Side-chain swaps in a minibinder against a DUF6538 protein

We began with a 64-residue, three-helix minibinder, modelled with its first and third helices lying against a largely helical surface of a DUF6538 domain-containing protein from Enterobacteriaceae.

The target: MRYKPNQYLICDSYGNYYLRITLPVYMQPFFEGKRTFVRSLHTSNLRVARRKRDQIADEYHCLRESVAPVNSTIENTLELLRSKAKYAKTATRMQDTASSCPSLLKILEIYLTINSTKKKPATLAKARKAVEMFLSYRKKPDIALQDVSRTTVTGWIEHMQKTLSQQSIANYISPMAQLWELASSRYHDVR

The starting design: SMEELMDMLEMAQKQGDAKGMKETTERMVEAAEDEDDKERLRPLLEMAKINHRPQQRFLKLMGQ

The predicted pose of the binder on its target:
Amino acid sequence: MRYKPNQYLICDSYGNYYLRITLPVYMQPFFEGKRTFVRSLHTSNLRVARRKRDQIADEYHCLRESVAPVNSTIENTLELLRSKAKYAKTATRMQDTASSCPSLLKILEIYLTINSTKKKPATLAKARKAVEMFLSYRKKPDIALQDVSRTTVTGWIEHMQKTLSQQSIANYISPMAQLWELASSRYHDVR
Amino acid sequence: SMEELMDMLEMAQKQGDAKGMKETTERMVEAAEDEDDKERLRPLLEMAKINHRPQQRFLKLMGQ
Repeated sequence: MRYKPNQYLICDSYGNYYLRITLPVYMQPFFEGKRTFVRSLHTSNLRVARRKRDQIADEYHCLRESVAPVNSTIENTLELLRSKAKYAKTATRMQDTASSCPSLLKILEIYLTINSTKKKPATLAKARKAVEMFLSYRKKPDIALQDVSRTTVTGWIEHMQKTLSQQSIANYISPMAQLWELASSRYHDVR
Repeated sequence: SMEELMDMLEMAQKQGDAKGMKETTERMVEAAEDEDDKERLRPLLEMAKINHRPQQRFLKLMGQ
């Protein structure tokens, strides 16, 4: 027996049969937000009412079984996509209000966090030192990446050539290039 | 925008609009800039394509 004899059935005082389904919360949106689905079966004959009930209940259970996996997948997917968008907004706001391009110190912080267990401490220390030297050259506590041009970088290299070997310059250029690569992969406005 | 499409998908879910869920998910796949996001969305799209048929059958049975 697929259903109990009177499952989903009610009868009014005139002998007319109705279908009545109490809806779980996740099904209620499919029924205009109602907690209960009620429809006339247009019959006063119990056997006819049960036949109509079986047909409708079969389709209701088919719908119900298809909804739960889709709803769970939607909720998980939206959570992931919104979490990703929220992270991107947070990274942008930590730069400055006028740009989706990060500051140099901000991208350094991200780089150090991401690579804290993936790269040797000496490598991370070189990245810090390179940024420190560049900001000292620019005489600024921080600088937006959008304000750094090829001319700025060329000037910095020429400045370093006055006192440093080519190997030392390469050691500071490499981590700076990695910071720009990281920034360009994470931020739309970074060249 | 993807943010607008995500809001539309959530609304379709809250309204029980299986057709809207399918159509919005299709637009989200097309709008996604990242292949990883596209790959996350493709299984959802396939489920949404399958899911709206039971709703249509139920509505037809109830005379709607």

The binder's first helix rested on target Ile74, Leu78 and Leu81, while its acidic residues paired with target Arg82, Lys84 and Lys89. Its long third helix ran past target Val70 and Leu63 toward Ile56 and Phe37. All structures and binding effects here were computed, and it would take experiments to confirm them. Each variant was built from, and compared with, the best design up to that point, the working design.

1. With the swap of asparagine 51 to leucine, predicted affinity rose. In the binder's third helix, asparagine had hydrogen-bonded to target Ser66 and touched Val70. Leucine gave up those bonds, stayed against both residues and added target Phe30 and Val67. Binder Gln13 also lost a hydrogen bond to target Glu75, so covering this nonpolar patch apparently outweighed the polar losses. Leu51 entered the working design.

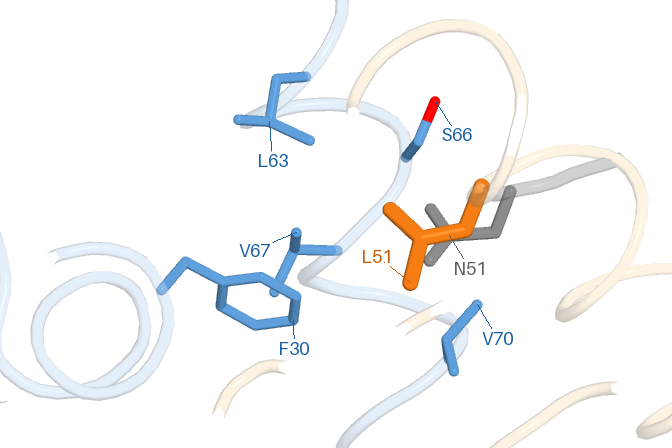
Asparagine 51 to leucine near target Phe30, Ser66, Val67 and Val70, with the old side chain gray, the new one orange and target residues blue. The close-ups each come from a single predicted structure, whose polar contacts are dashed; a bond that most other predictions lack is treated as absent in the text.

2. Changing methionine 6 to glutamate left predicted affinity about level. Methionine, in the first helix, had lain against target Leu78, Leu81 and Arg82. Glutamate still reached both leucines and formed a salt bridge with the arginine, while binder Phe58 lost contact with target Leu63. Gains and losses may have cancelled, and the working design kept methionine.

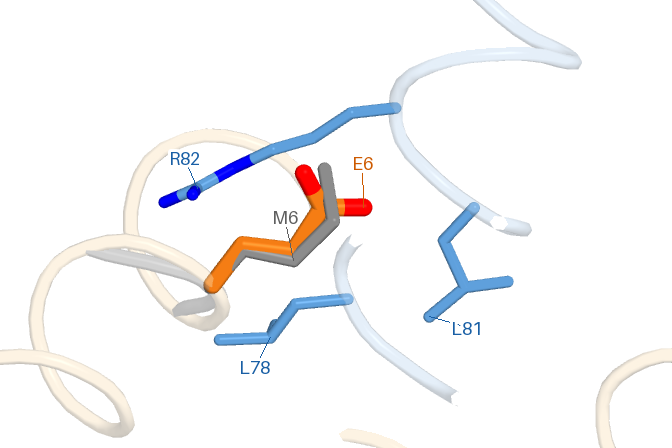
Methionine 6 to glutamate beside target Leu78, Leu81 and Arg82, with the old binder overlaid on the new pose.

3. The swap of glycine 16 to glutamine was computed to be unfavorable. This loop glycine had only grazed target Pro29 and Phe30. Glutamine settled against both, and binder Leu41 gained contact with target Leu81, so the contacts did not explain the decline. Perhaps the loop needed a backbone shape that glycine adopts more easily. Glycine stayed.

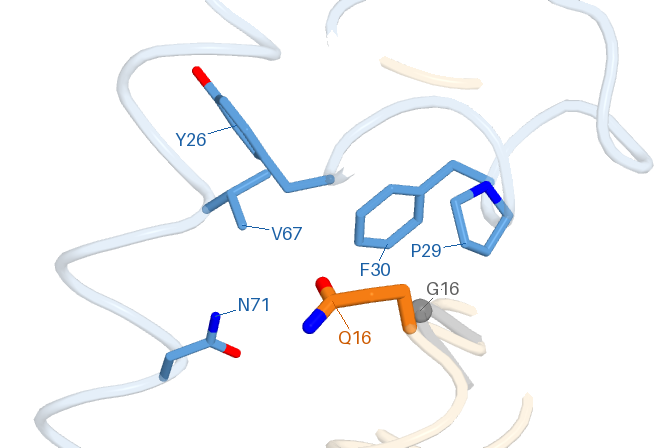
Glycine 16 to glutamine near target Pro29 and Phe30, with the old binder overlaid on the new pose.

4. This variant combined leucine 9 to glutamate, leucine 51 to isoleucine, glutamine 55 to isoleucine and arginine 57 to lysine, and predicted affinity fell. Binder Glu9 touched target Leu78 instead of Ile74. Binder Ile51 kept only target Val70, although Ile55 now met target Phe30, Leu63 and Val67. Lys57 preserved the salt bridge to target Glu59 but lost arginine's packing, and binder Pro54 left target Cys62 and Leu63. Thinner packing around position 51 was a plausible cause, but no swap was isolated and none was kept.

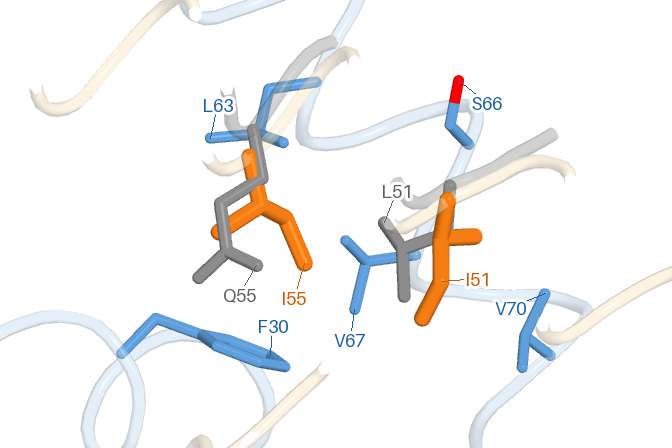
Leucine 51 to isoleucine and glutamine 55 to isoleucine near target Phe30, Leu63, Val67 and Val70.

5. Together, aspartate 7 to isoleucine, arginine 40 to glutamate, leucine 44 to isoleucine and methionine 47 to tyrosine made the design less likely to bind, by the model. Binder position 7 lost its salt bridge to target Arg82, and position 44 lost target Thr73, while positions 40 and 47 kept their partners. The binder also shifted, its Asp34 trading target Lys84 for Lys86 and its Leu51 leaving target Ser66. Any of these could have contributed, and the working design stood.

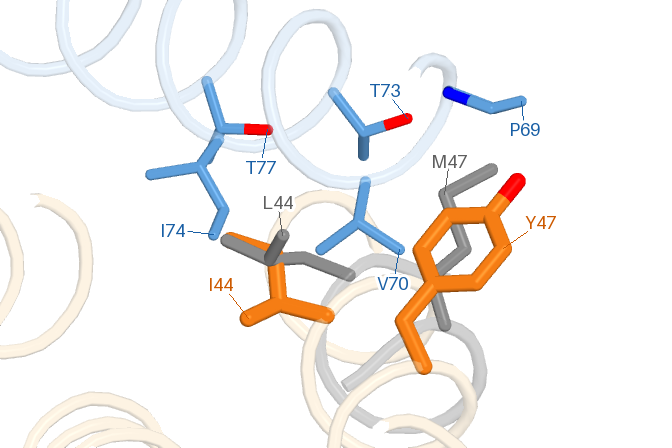
Leucine 44 to isoleucine and methionine 47 to tyrosine near target Val70, Thr73 and Ile74, with the old binder overlaid on the new pose.

6. Predicted affinity fell sharply on swapping leucine 51 to phenylalanine. Leucine had fitted among target Phe30, Ser66, Val67 and Val70; with phenylalanine, the binder could not be placed reliably. Both side chains are hydrophobic, so the rigid ring was probably too large or poorly shaped for this space. Leucine remained.

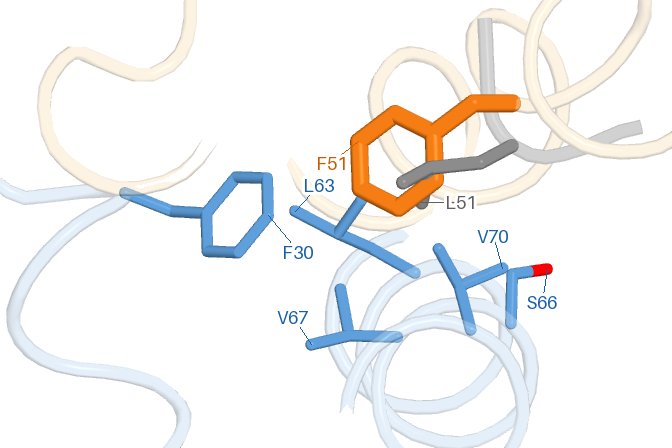
Leucine 51 to phenylalanine among target Phe30, Ser66, Val67 and Val70, with the variant overlaid on the earlier pose.

7. Predicted affinity rose sharply on swapping proline 54 to alanine. Proline had touched target Cys62 and Leu63, and alanine touched only Leu63, so added contact was not the explanation. Proline lacks the backbone hydrogen used in helical hydrogen bonds, whereas alanine favors helices. The swap may therefore have steadied the third helix where it crossed the target. Ala54 was carried forward.

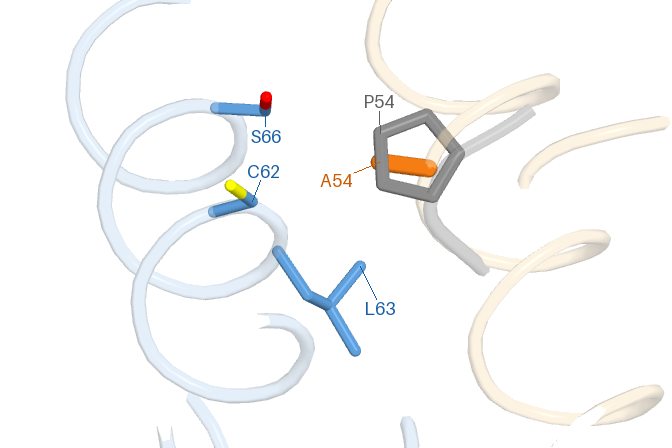
Proline 54 to alanine near target Cys62, Leu63 and Ser66, with the old binder overlaid on the new pose.

8. A variant carrying leucine 9 to lysine, alanine 18 to arginine, leucine 44 to glutamate and arginine 57 to glutamine was computed to be strongly unfavorable. It gave no dependable bound structure. Previously, both leucines had covered target Ile74, binder Ala18 had brushed target Phe30, and binder Arg57 had paired with target Glu59. Putting charges against a nonpolar surface while removing a salt bridge was probably costly, though the effects could not be separated. All were dropped.

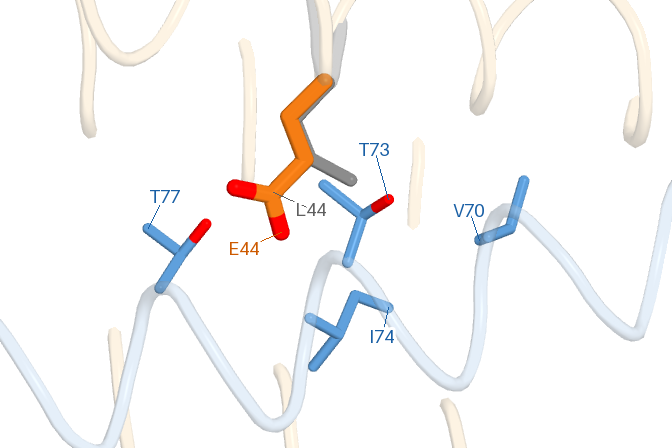
Leucine 44 to glutamate near target Thr73, Ile74 and Thr77, with the variant overlaid on the earlier pose.

9. Combining methionine 6 to glutamate, alanine 48 to valine, glutamine 55 to tyrosine and leucine 61 to alanine made the design more likely to bind, by the model. Binder Glu6 again paired with target Arg82, and Val48, like alanine, scarcely reached target Val70. Tyr55 lay against target Phe30 and Leu63, which glutamine had only skimmed. The smaller Ala61 lost target Gln55 but kept Ile56 and Glu59. Binder Glu10 and Arg57 gained packing against target Leu78 and Glu59, respectively. An aromatic ring plausibly suited the nonpolar patch, but tyrosine was never tested alone. All four swaps joined the working design.

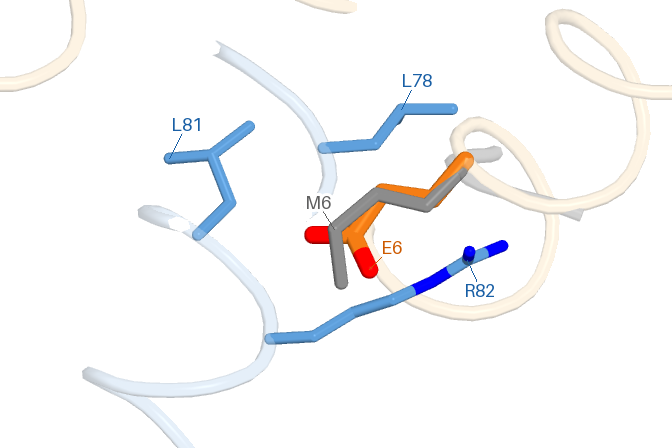
Methionine 6 to glutamate beside target Leu78, Leu81 and Arg82.

10. With glutamine 13 to arginine, leucine 41 to aspartate, alanine 54 to leucine and methionine 62 to glutamate, predicted affinity fell steeply. The binder's placement became uncertain. Its Gln13 had hydrogen-bonded to target Asn71, Leu41 had hardly met the target, Ala54 had sat against target Leu63, and Met62 had reached target Phe37, Arg39 and Ile56. Lost hydrogen bonds, a fold disturbed by Asp41 or crowding by Leu54 were all possible causes. The variant was set aside.

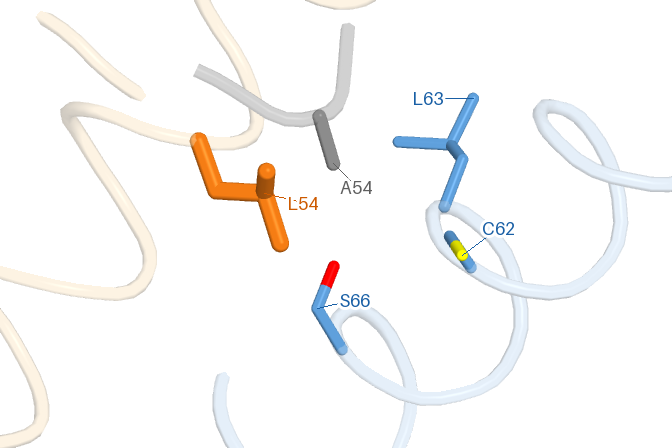
Alanine 54 to leucine near target Cys62, Leu63 and Ser66, with the variant overlaid on the earlier pose.

11. Swapping alanine 54 to threonine was computed to be roughly neutral. Threonine touched target Cys62 as well as Leu63, while binder Leu51 lost target Phe30 and binder Phe58 lost target Ile56. Threonine thus had proline's partners yet fared like alanine, supporting the idea that proline's drawback lay in its backbone. Alanine was retained.

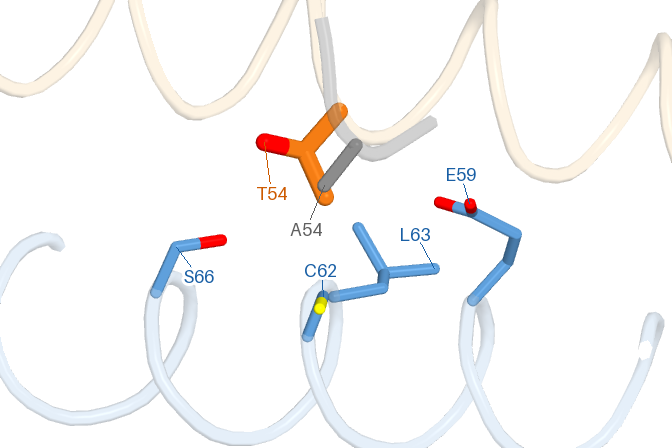
Alanine 54 to threonine near target Glu59, Cys62, Leu63 and Ser66.

12. The swap of phenylalanine 58 to glutamate made the design far less likely to bind, by the model. The ring had nestled among target Phe31, Ile56, Glu59, Tyr60 and Leu63, and without it no convincing complex emerged. Glutamate presumably left this largely hydrophobic pocket underfilled while bringing a negative charge close to target Glu59. Phenylalanine stayed.

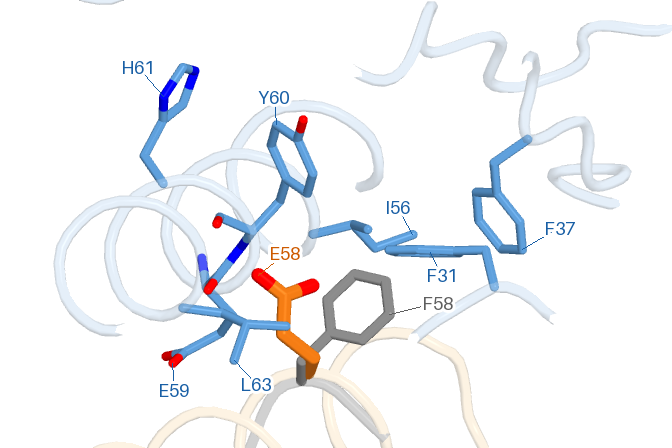
Phenylalanine 58 to glutamate among target Phe31, Ile56, Glu59, Tyr60 and Leu63, with the variant overlaid on the earlier pose.

13. After the swap of methionine 21 to valine, predicted affinity hardly moved. From the second helix, methionine had made only glancing contact with target Phe30, Val70 and Ile74, and valine just brushed Ile74. Binder Leu9 gained target Leu78, while binder Phe58 lost target Ile56. Position 21 seemed peripheral to the interface, and methionine was kept.

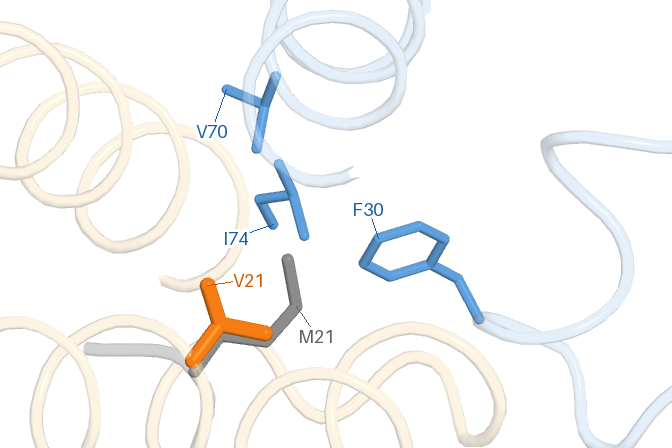
Methionine 21 to valine near target Phe30, Val70 and Ile74.

14. Changing methionine 62 to glutamine left the design about as likely to bind, by the model. Near the end of the third helix, methionine had leaned on target Phe37, Arg39 and Ile56. Glutamine kept the nonpolar partners and hydrogen-bonded to the arginine, while binder Glu3 lost its salt bridge to target Lys89. It looked like an even trade, and the swap was not adopted.

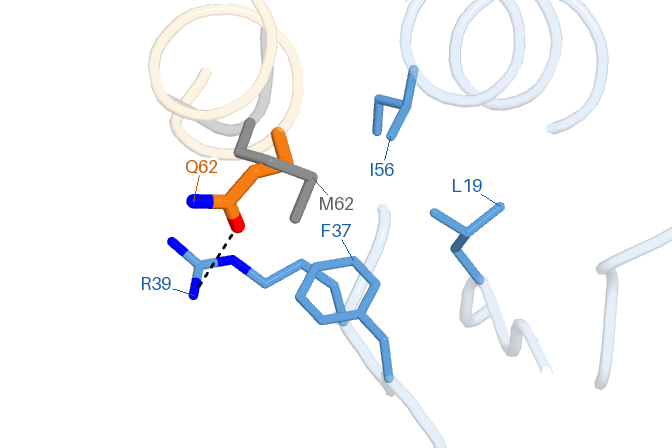
Methionine 62 to glutamine near target Phe37, Arg39 and Ile56.

15. On its own, methionine 62 to glutamate was computed to be essentially neutral. Glutamate retained target Phe37 and Ile56 and made a salt bridge with Arg39, perhaps only repaying the cost of drawing charges out of water. This suggested that it had not, by itself, caused the fall in variant 10. The working design was unchanged.

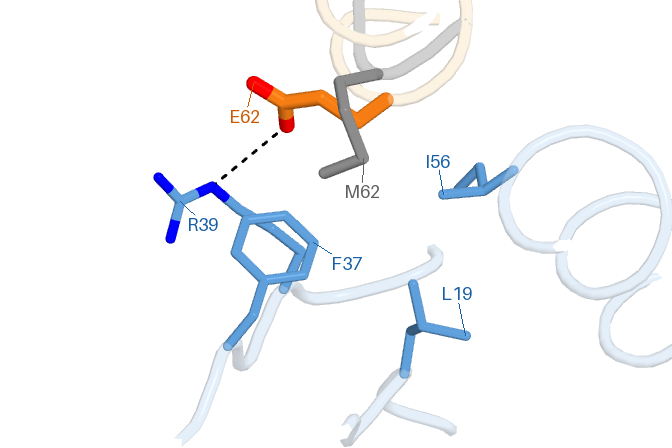
Methionine 62 to glutamate near target Phe37, Arg39 and Ile56.

16. Reverting glutamate 6 to methionine left predicted affinity much the same. The salt bridge to target Arg82 gave way to packing, and contact with target Leu78 and Leu81 persisted. Together with variant 2, this implied that the gain in variant 9 came from among the swaps at 48, 55 and 61. Glu6 remained.

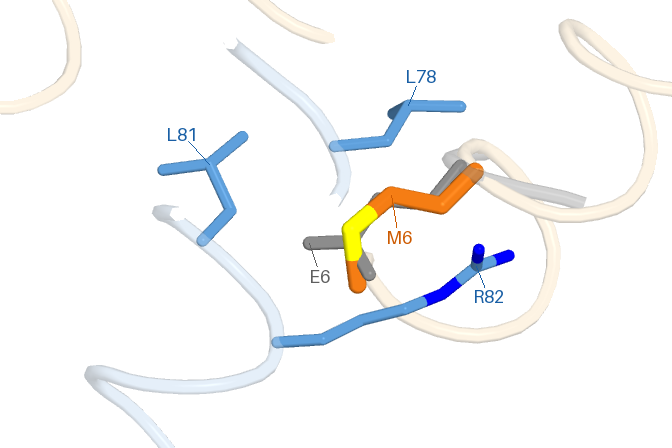
Glutamate 6 to methionine beside target Leu78, Leu81 and Arg82.

The best design overall was variant 9: SMEELEDMLEMAQKQGDAKGMKETTERMVEAAEDEDDKERLRPLLEMVKILHRAYQRFLKAMGQ

It differed from the start by Glu6, Val48, Leu51, Ala54, Tyr55 and Ala61. Its predicted affinity was far higher, and its interface was modelled with confidence.

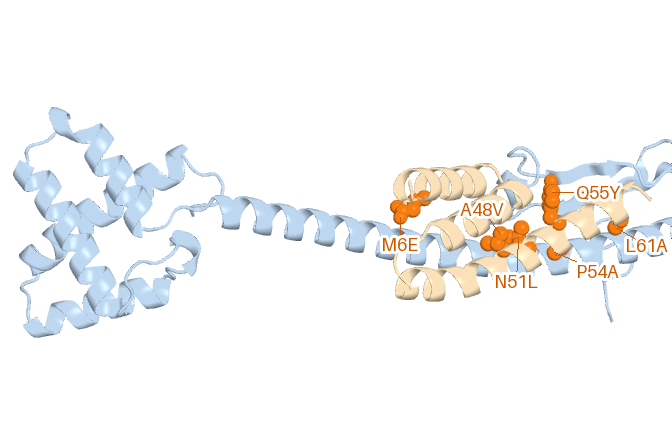
The whole final complex, with the target pale blue, the binder pale orange and side chains that differ from the start as orange spheres.

So what did this target want? The predictions favored a third helix with well-fitted hydrophobic side chains: leucine at 51 against target Phe30, Val67 and Val70, and phenylalanine at 58 in the pocket around target Phe31 and Tyr60. Between them, position 54 was best served by a small residue, alanine or threonine. Binder Val48, Tyr55 and Ala61 were favored as a group. Positions 6 and 62 accepted methionine or a long polar side chain able to pair with a target arginine.

The favored designs also kept binder Leu9 and Leu44 over target Ile74, Gln13 on target Asn71, and salt bridges to target Glu59, Arg82 and Lys84, though the case for these rested on combined swaps. The predictions argued against proline at binder position 54, phenylalanine at 51, a negative charge at 58 and glutamine in place of the loop glycine at 16. Extra contacts alone did not reliably raise predicted affinity.